# Side-chain preferences of a nanobody at a helical site on a bacterial toxin

The helical site on this bacterial toxin posed a mixed chemical problem. Its aromatic side chains offered nonpolar surface to bury, but they lay among aspartates and glutamates, which are costly to remove from water without polar partners.

Target sequence: MLKILTSPEAENDLDEIWWYIAQDNPDSADKLLDEIEETSRKLARFINMGRSRDELHPGLKSFPVGMYLIFYMPICGGIEIVRVLHGMMDIDSFF

Starting nanobody: EVQLVESGGGLVQPGGSLRLSCAASGRTSSIKLMAWYRQAPGKGRELVAGIFRTGFTNYADSVKGRFTISRDNAKNTLYLQMNSLRPEDTAVYYCAAPVRLRRTGASNLAGLFDYWGQGTLVTVSS

Here is the predicted structure of the unmutated complex.
Amino acid sequence: MLKILTSPEAENDLDEIWWYIAQDNPDSADKLLDEIEETSRKLARFINMGRSRDELHPGLKSFPVGMYLIFYMPICGGIEIVRVLHGMMDIDSFF
Amino acid sequence: EVQLVESGGGLVQPGGSLRLSCAASGRTSSIKLMAWYRQAPGKGRELVAGIFRTGFTNYADSVKGRFTISRDNAKNTLYLQMNSLRPEDTAVYYCAAPVRLRRTGASNLAGLFDYWGQGTLVTVSS
Repeated sequence: MLKILTSPEAENDLDEIWWYIAQDNPDSADKLLDEIEETSRKLARFINMGRSRDELHPGLKSFPVGMYLIFYMPICGGIEIVRVLHGMMDIDSFF
Repeated sequence: EVQLVESGGGLVQPGGSLRLSCAASGRTSSIKLMAWYRQAPGKGRELVAGIFRTGFTNYADSVKGRFTISRDNAKNTLYLQMNSLRPEDTAVYYCAAPVRLRRTGASNLAGLFDYWGQGTLVTVSS
């Protein structure tokens, strides 16, 4: 079966995103994380759906979910979610 | 198990400043988020500010620009610098930390917090 690994940094990203949104609406926060998870499963099947981000790190790809970007890399048998960042962030500073 | 102990509350005049501290002890290595809540007489607890181990912060609108949350991860200590204090800031201030985040089925945000301090009273009065 396809692997989806989440880095420690991405786990922190997801916690912070959830907390930020949940201040206004916990259901919306849960929905966004569900959408990120569903999208991650699609990316594991269709790895090239995302945009190449080799300028940041060789093999890195990104794919949008709402205002956020999923940054991921291929691994043996699936993908690793490297970071999940808001699209307005200074992306270069995280790589 | 985690214990939280607040200090630094007191009586201050409007426009004054106070700095609150919260010492965390016990199994603190997994605490990702710490927060300050406050409760004014006759009101519910409200979030003042939160800070992640990474340094990510958020603030209630009512305190933005006046209060600064910080944490010292090595000392497991949370701080709240409160400037330009107003009578409306009068409350018992609580330090809080969750065991884990993103709990499915949570009905309100305060219910995520498993550890609470005893509180420290801040009174802003002329």

All structures and binding effects described here were predicted by computation, and none was measured in a laboratory. Residues are numbered sequentially along each chain, without an antibody numbering scheme. Each design was ranked against its parent, the best design up to that point.

In the starting model, nanobody residues L33, L47, F52, N58, L109 and F113 surrounded target W19, while R102, L109 and L112 of CDR3 met target W18. Nanobody K32 and R102 both formed salt bridges with target D15.

## Contacts around target W18, W19 and D15

Design 1 combined L33A, F56S and F113I and scored far below the parent. Nanobody L33 in CDR1 and F113 in CDR3 had rested against target W19, and F56 in CDR2 against target E16 and Y20. All three replacements were smaller and probably covered less of this surface. The complex could not be modelled reliably, and no substitution could be blamed individually.

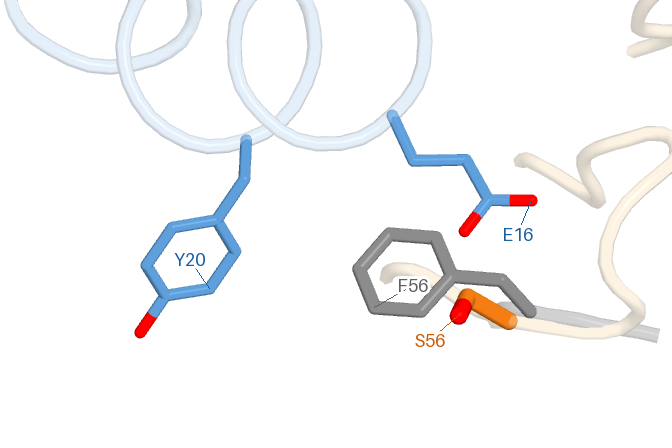
F56S is overlaid on the parent's pose near target E16 and Y20, with the old side chain gray, the new one orange and target residues blue. Here and below, any dashes link polar atoms that lie close in one sampled model; only those that persist from model to model count as bonds in the text.

Design 2, carrying F52Y, N58E and L112T, ranked far worse. In the parent's CDR2, F52 lay across target D15, E16 and W19, and N58 hydrogen-bonded to W19. The variant's placement was uncertain. It may have suffered from an added hydroxyl and negative charge near an acidic surface, or from losing the leucine that covered target W18.

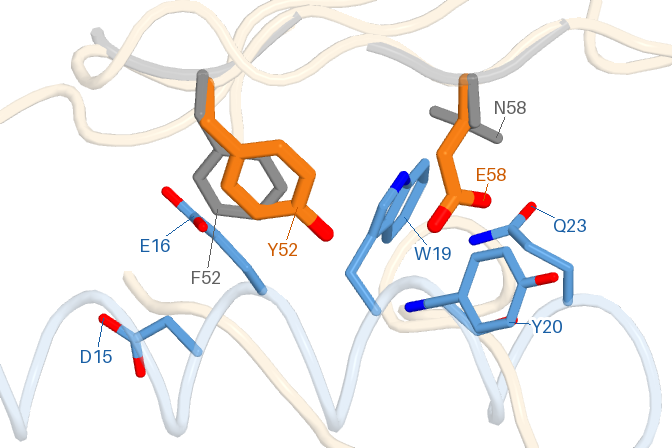
F52Y and N58E are overlaid on the parent's pose beside target D15, E16, W19, Y20 and Q23.

The F52M, F56K and L101E substitutions of design 3 were computed to be highly unfavorable. They removed both CDR2 rings that touched target E16 and put a carboxylate where L101 of CDR3 had met target D15. Lost packing and charge repulsion were plausible causes, although no dependable structure was available to separate them.

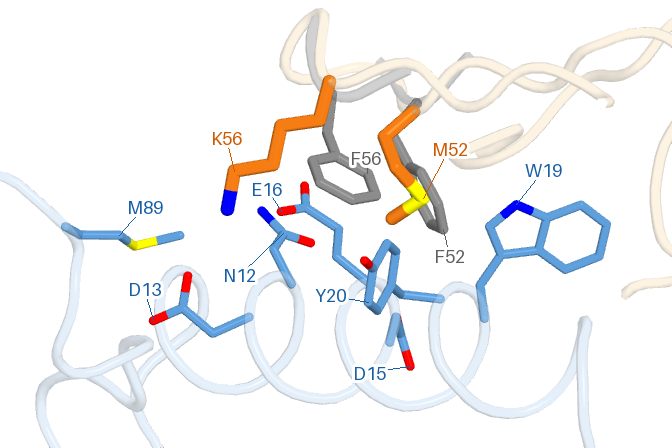
F52M and F56K are placed on the parent's pose among target residues including D15, E16, W19 and Y20.

With L33S, R102Q and L112P, design 4 scored far below the parent. Nanobody R102 had formed salt bridges with target E11 and D15 while lying along target L14, W18 and L33. Neutral glutamine could not keep those ion pairs, and the other substitutions removed a leucine from beside each target tryptophan. Proline may also have distorted CDR3, but the new contacts were unresolved.

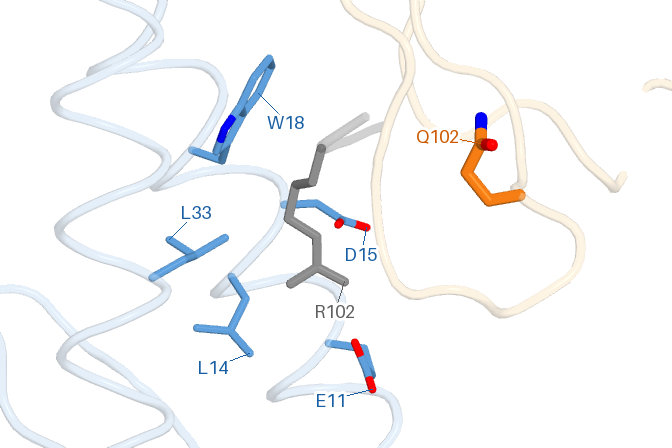
R102Q is superimposed on the parent's pose with target E11, L14, D15, W18 and L33.

Design 5 introduced F52Y, N58Y and L101F and ranked far worse. Each substitution enlarged a side chain already touching target D15 or W19. Crowding was therefore possible, though the model was too uncertain to show it.

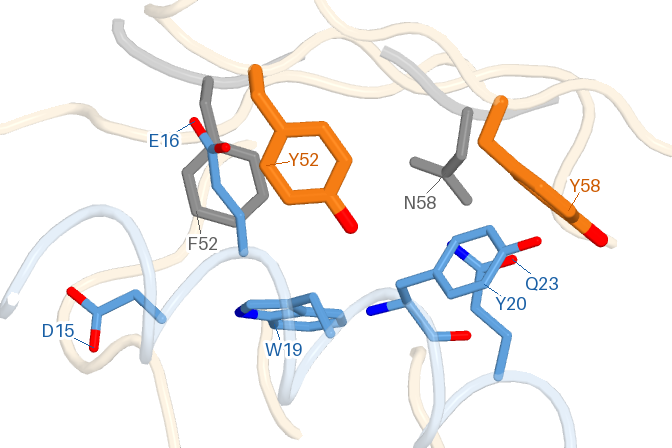
F52Y and N58Y are shown with target D15, E16, W19, Y20 and Q23.

L101K alone, in design 6, was computed to be highly unfavorable. The leucine had leaned against target D15, and although lysine could in principle pair with that acid, the variant had no well-defined binding geometry. This suggested that the shape or nonpolar character of leucine mattered more here than complementary charge.

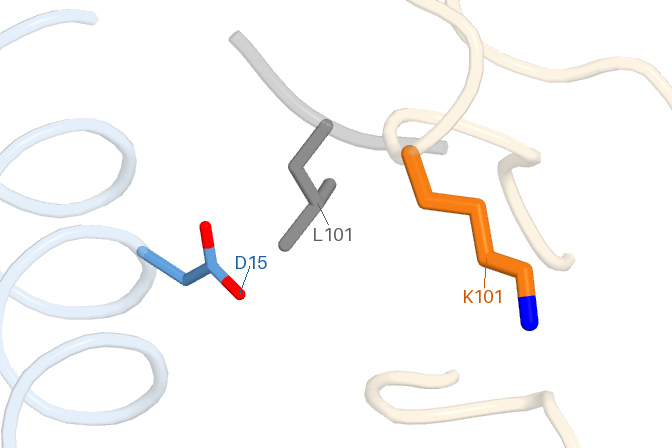
L101K is laid onto the parent's pose next to target D15.

Design 7, with N58Q, R102W and R103G, ranked worse than the parent. It lengthened the amide that had hydrogen-bonded to target W19 and gave up the arginine paired with target E11 and D15. Nanobody R103 had made no persistent target contact, though glycine there may have loosened CDR3. Without a trustworthy model, the cause remained open.

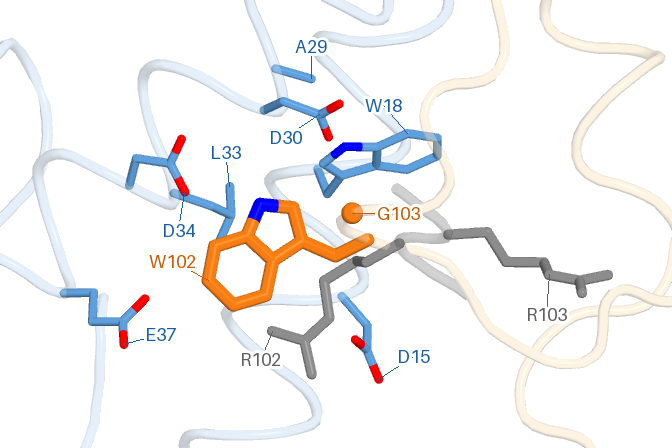
R102W and R103G appear with target D15, W18, D30, L33, D34 and E37.

I31L, F56L and N58F together scored below the parent in design 8. I31 in CDR1 had no stable contact to lose. In CDR2, the side chain against target E16 and Y20 became smaller, and phenylalanine could not reproduce the asparagine side chain's hydrogen bonding at target W19. Either might have mattered, but the new residues could not be placed with confidence.

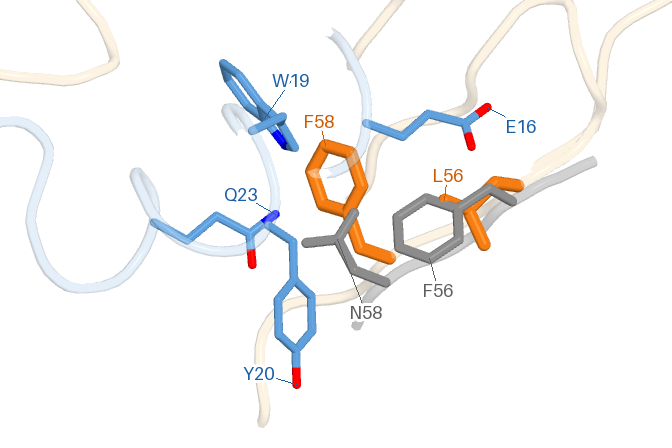
N58F and F56L are shown beside target E16, W19, Y20 and Q23.

Design 9 carried F52Y, L101H and L112Y and ranked far worse. Polar rings replaced the leucines at target D15 and W18, possibly disturbing their fit, and no reliable arrangement emerged. Every design containing F52Y fared badly, but that substitution was never tested alone. The starting nanobody remained the parent.

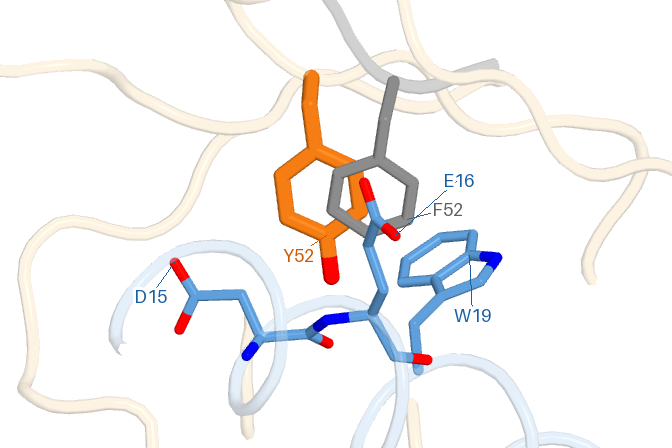
F52Y is shown with target D15, E16 and W19.

## The CDR2 face and CDR3 residues 101 to 103

Design 10 combined F52L, N58Q and R102W and scored above the parent. Nanobody L52 kept the contacts with target D15, E16 and W19, so these did not require a ring. Q58 lost the hydrogen bond to target W19 but lay against both W19 and Q23. W102 exchanged the arginine's salt bridges for a hydrogen bond to target D15 and stayed against target W18 and L33, a setting suited to a nonpolar ring with one donor.

Elsewhere, nanobody K32, F56 and L101 gained packing with target D15, W19 and W18, respectively. Nanobody L47 and F113 lost contact with W19, and L109 with W18. Since N58Q and R102W had also appeared in design 7, their outcome apparently depended on adding F52L, retaining R103, or both. Design 10 became the parent.

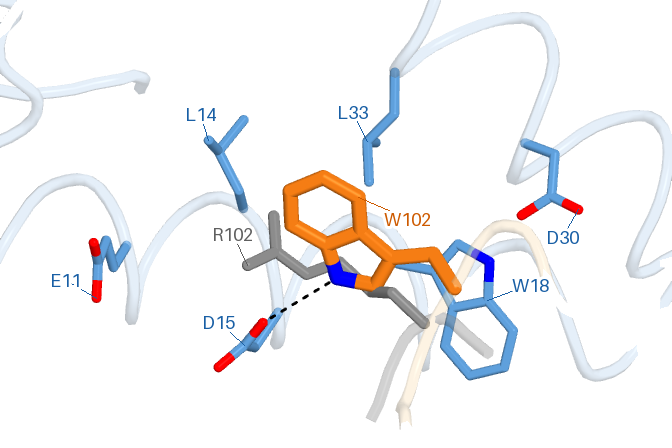
R102W is shown among target E11, L14, D15, W18, D30 and L33.

Design 11 added F56L, S107R and N108D and ranked about level with its parent. L56 held on to target E16 and W19 but lost Y20, while CDR3 residues 107 and 108 only grazed target P26. Nanobody T54 gained packing with target E16, and the L101 backbone gained a hydrogen bond to target W18. Nanobody W102 left target D15 and W18 and bonded to the backbone of D30. These gains and losses may have cancelled, and the substitutions were not kept.

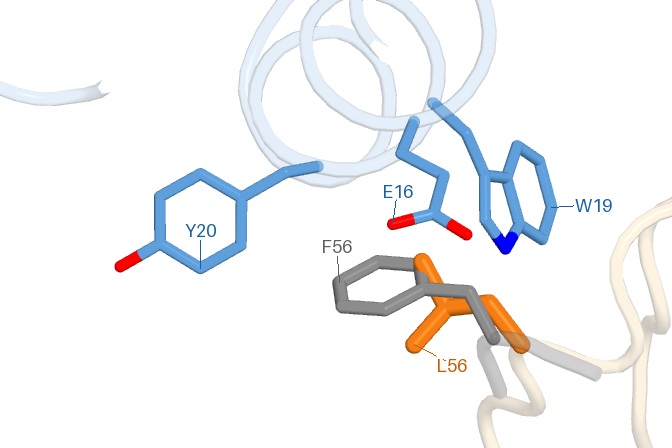
F56L appears beside target E16, W19 and Y20.

L101W, W102R and R103N were computed to be highly unfavorable in design 12. In this parent, nanobody R103 formed salt bridges with target D34 and E37, and asparagine preserved only its backbone hydrogen bond to target D30. R102 recovered the ion pairs with target E11 and D15, W101 added a hydrogen bond to D15, and framework L47 returned to target W19. The lost bridges or the bulk at position 101 may have outweighed these gains.

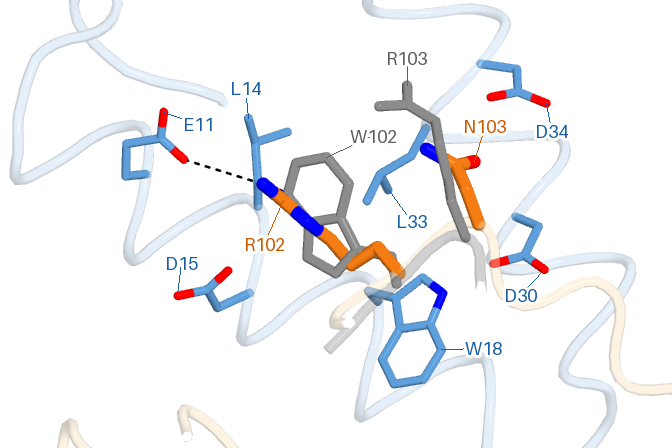
W102R and R103N are shown with target E11, D15, W18, D30, L33 and D34.

Design 13, the single substitution F56Y, scored about the same as the parent and was not carried forward. Like leucine in design 11, tyrosine touched target E16 and W19 but not Y20. The contact between position 56 and target Y20 thus appeared dispensable, and the hydroxyl brought no evident benefit.

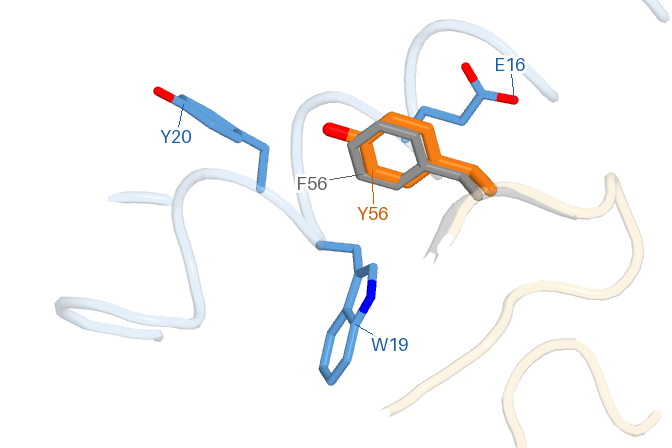
F56Y is shown next to target E16, W19 and Y20.

On its own, L101W made design 14 rank far worse. Tryptophan retained the leucine's contacts with target D15 and W18 and hydrogen-bonded to D15, while neighboring nanobody W102 lost its own bond to that acid. The two rings may have competed for one site, although this exchange hardly explained so large a drop. The result also meant that the outcome of design 12 could not simply be assigned to R103N.

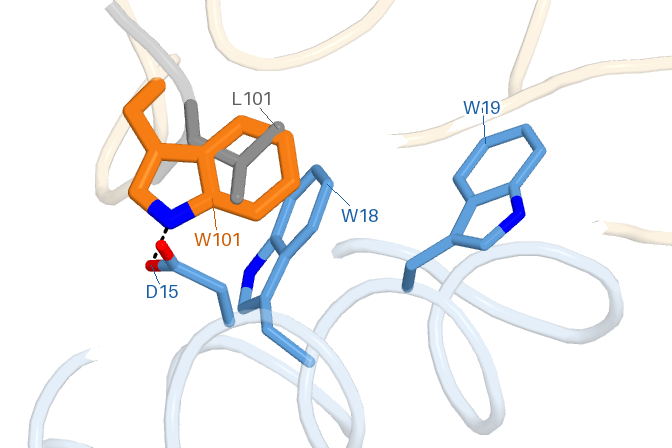
L101W is shown with target D15, W18 and W19.

Design 15, bearing T57Y, W102E and R103N, scored far below the parent. T57 in CDR2 had only brushed target W19. In CDR3, a carboxylate replaced the ring that had bonded to target D15, and the arginine paired with target D34 and E37 was removed. Repulsion from the acidic surface was a reasonable inference, but the bound arrangement could not be established.

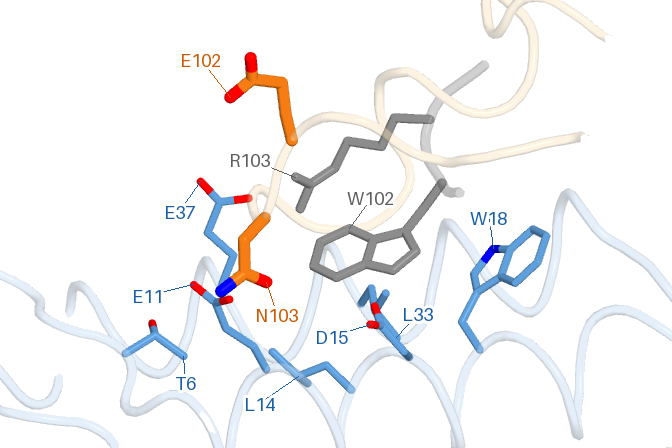
W102E and R103N are overlaid on the parent's pose near target E11, D15, W18, L33 and E37.

## The rim of target W19 and the patch from D30 to E37

T57A, the only substitution in design 16, was computed to be favorable. Alanine, like threonine, made only marginal contact with target W19, but the backbone of nanobody G50 gained a hydrogen bond to that tryptophan. The benefit was probably indirect, with removal of a branched side chain letting CDR2 settle differently. This design became the parent.

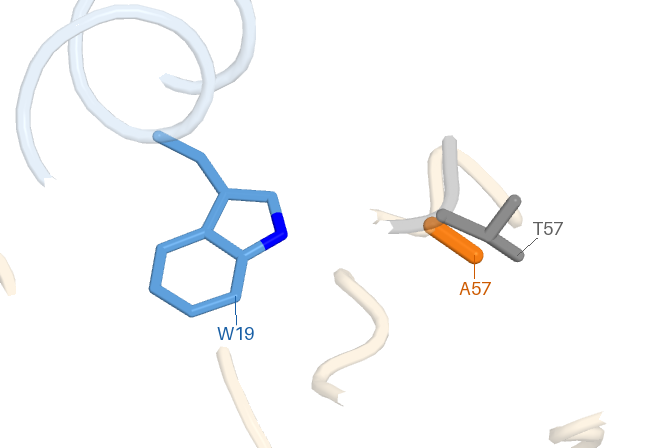
T57A is shown beside target W19.

Design 17 introduced P98A, W102Y and L112V and ranked better than the parent. Where W102 had engaged target D15, W18 and L33, Y102 lay along target D30, L33 and D34. It hydrogen-bonded to target D34 and E37 and to the D34 backbone, consistent with a phenol's ability to cover nonpolar surface while meeting polar groups. V112 preserved the contact with target W18, and nanobody L109 regained one. Neither proline nor alanine at CDR3 position 98 contacted the target consistently. All three substitutions were kept, and their separate contributions were unknown.

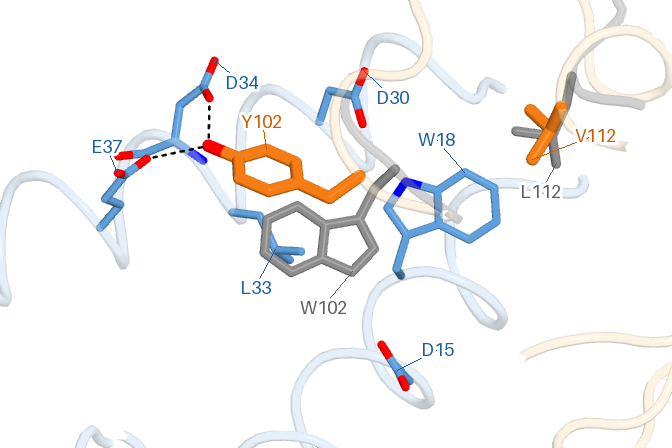
W102Y and L112V appear with target D15, W18, D30, L33, D34 and E37.

## The whole interface

Design 17 was the best overall and ranked far better than the starting nanobody. It carried F52L, T57A and N58Q in CDR2 and P98A, R102Y and L112V in CDR3, and its interface was predicted with confidence.

Final nanobody: EVQLVESGGGLVQPGGSLRLSCAASGRTSSIKLMAWYRQAPGKGRELVAGILRTGFAQYADSVKGRFTISRDNAKNTLYLQMNSLRPEDTAVYYCAAAVRLYRTGASNLAGVFDYWGQGTLVTVSS

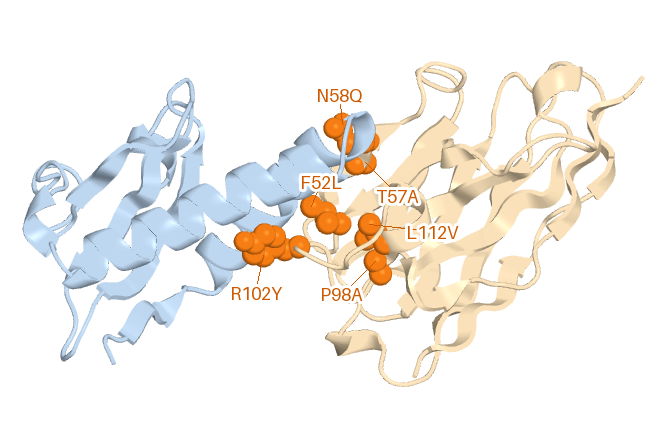
The final complex is shown with the target pale blue, the nanobody pale orange and side chains that differ from the start as orange spheres.

The predictions favored mostly nonpolar cover for the two target tryptophans. Nanobody L33, L47, L52, F56, Q58 and L109 enclosed target W19, while L101, L109 and V112 covered target W18. Position 56 accepted tyrosine and, in one combination, leucine, and alanine was preferred to threonine at position 57. For the surrounding acids, the favored design supplied cations and hydrogen-bond donors: nanobody K32 for target D15, T54 for E16, and Y102 with R103 for the patch formed by D30, D34 and E37.

The clearest thing to avoid was replacing nanobody L101, where lysine and tryptophan each carried a large predicted penalty. On the weaker evidence of combined substitutions, the predictions also disfavored acidic residues at nanobody positions 58, 101 and 102, tyrosine at 52, very small side chains at 33 and 56, and loss of R103. Overall, they favored moderately sized hydrophobic side chains against the target's rings, a donor-bearing aromatic at position 102, and positive charge placed where it could reach the acids without displacing that packing.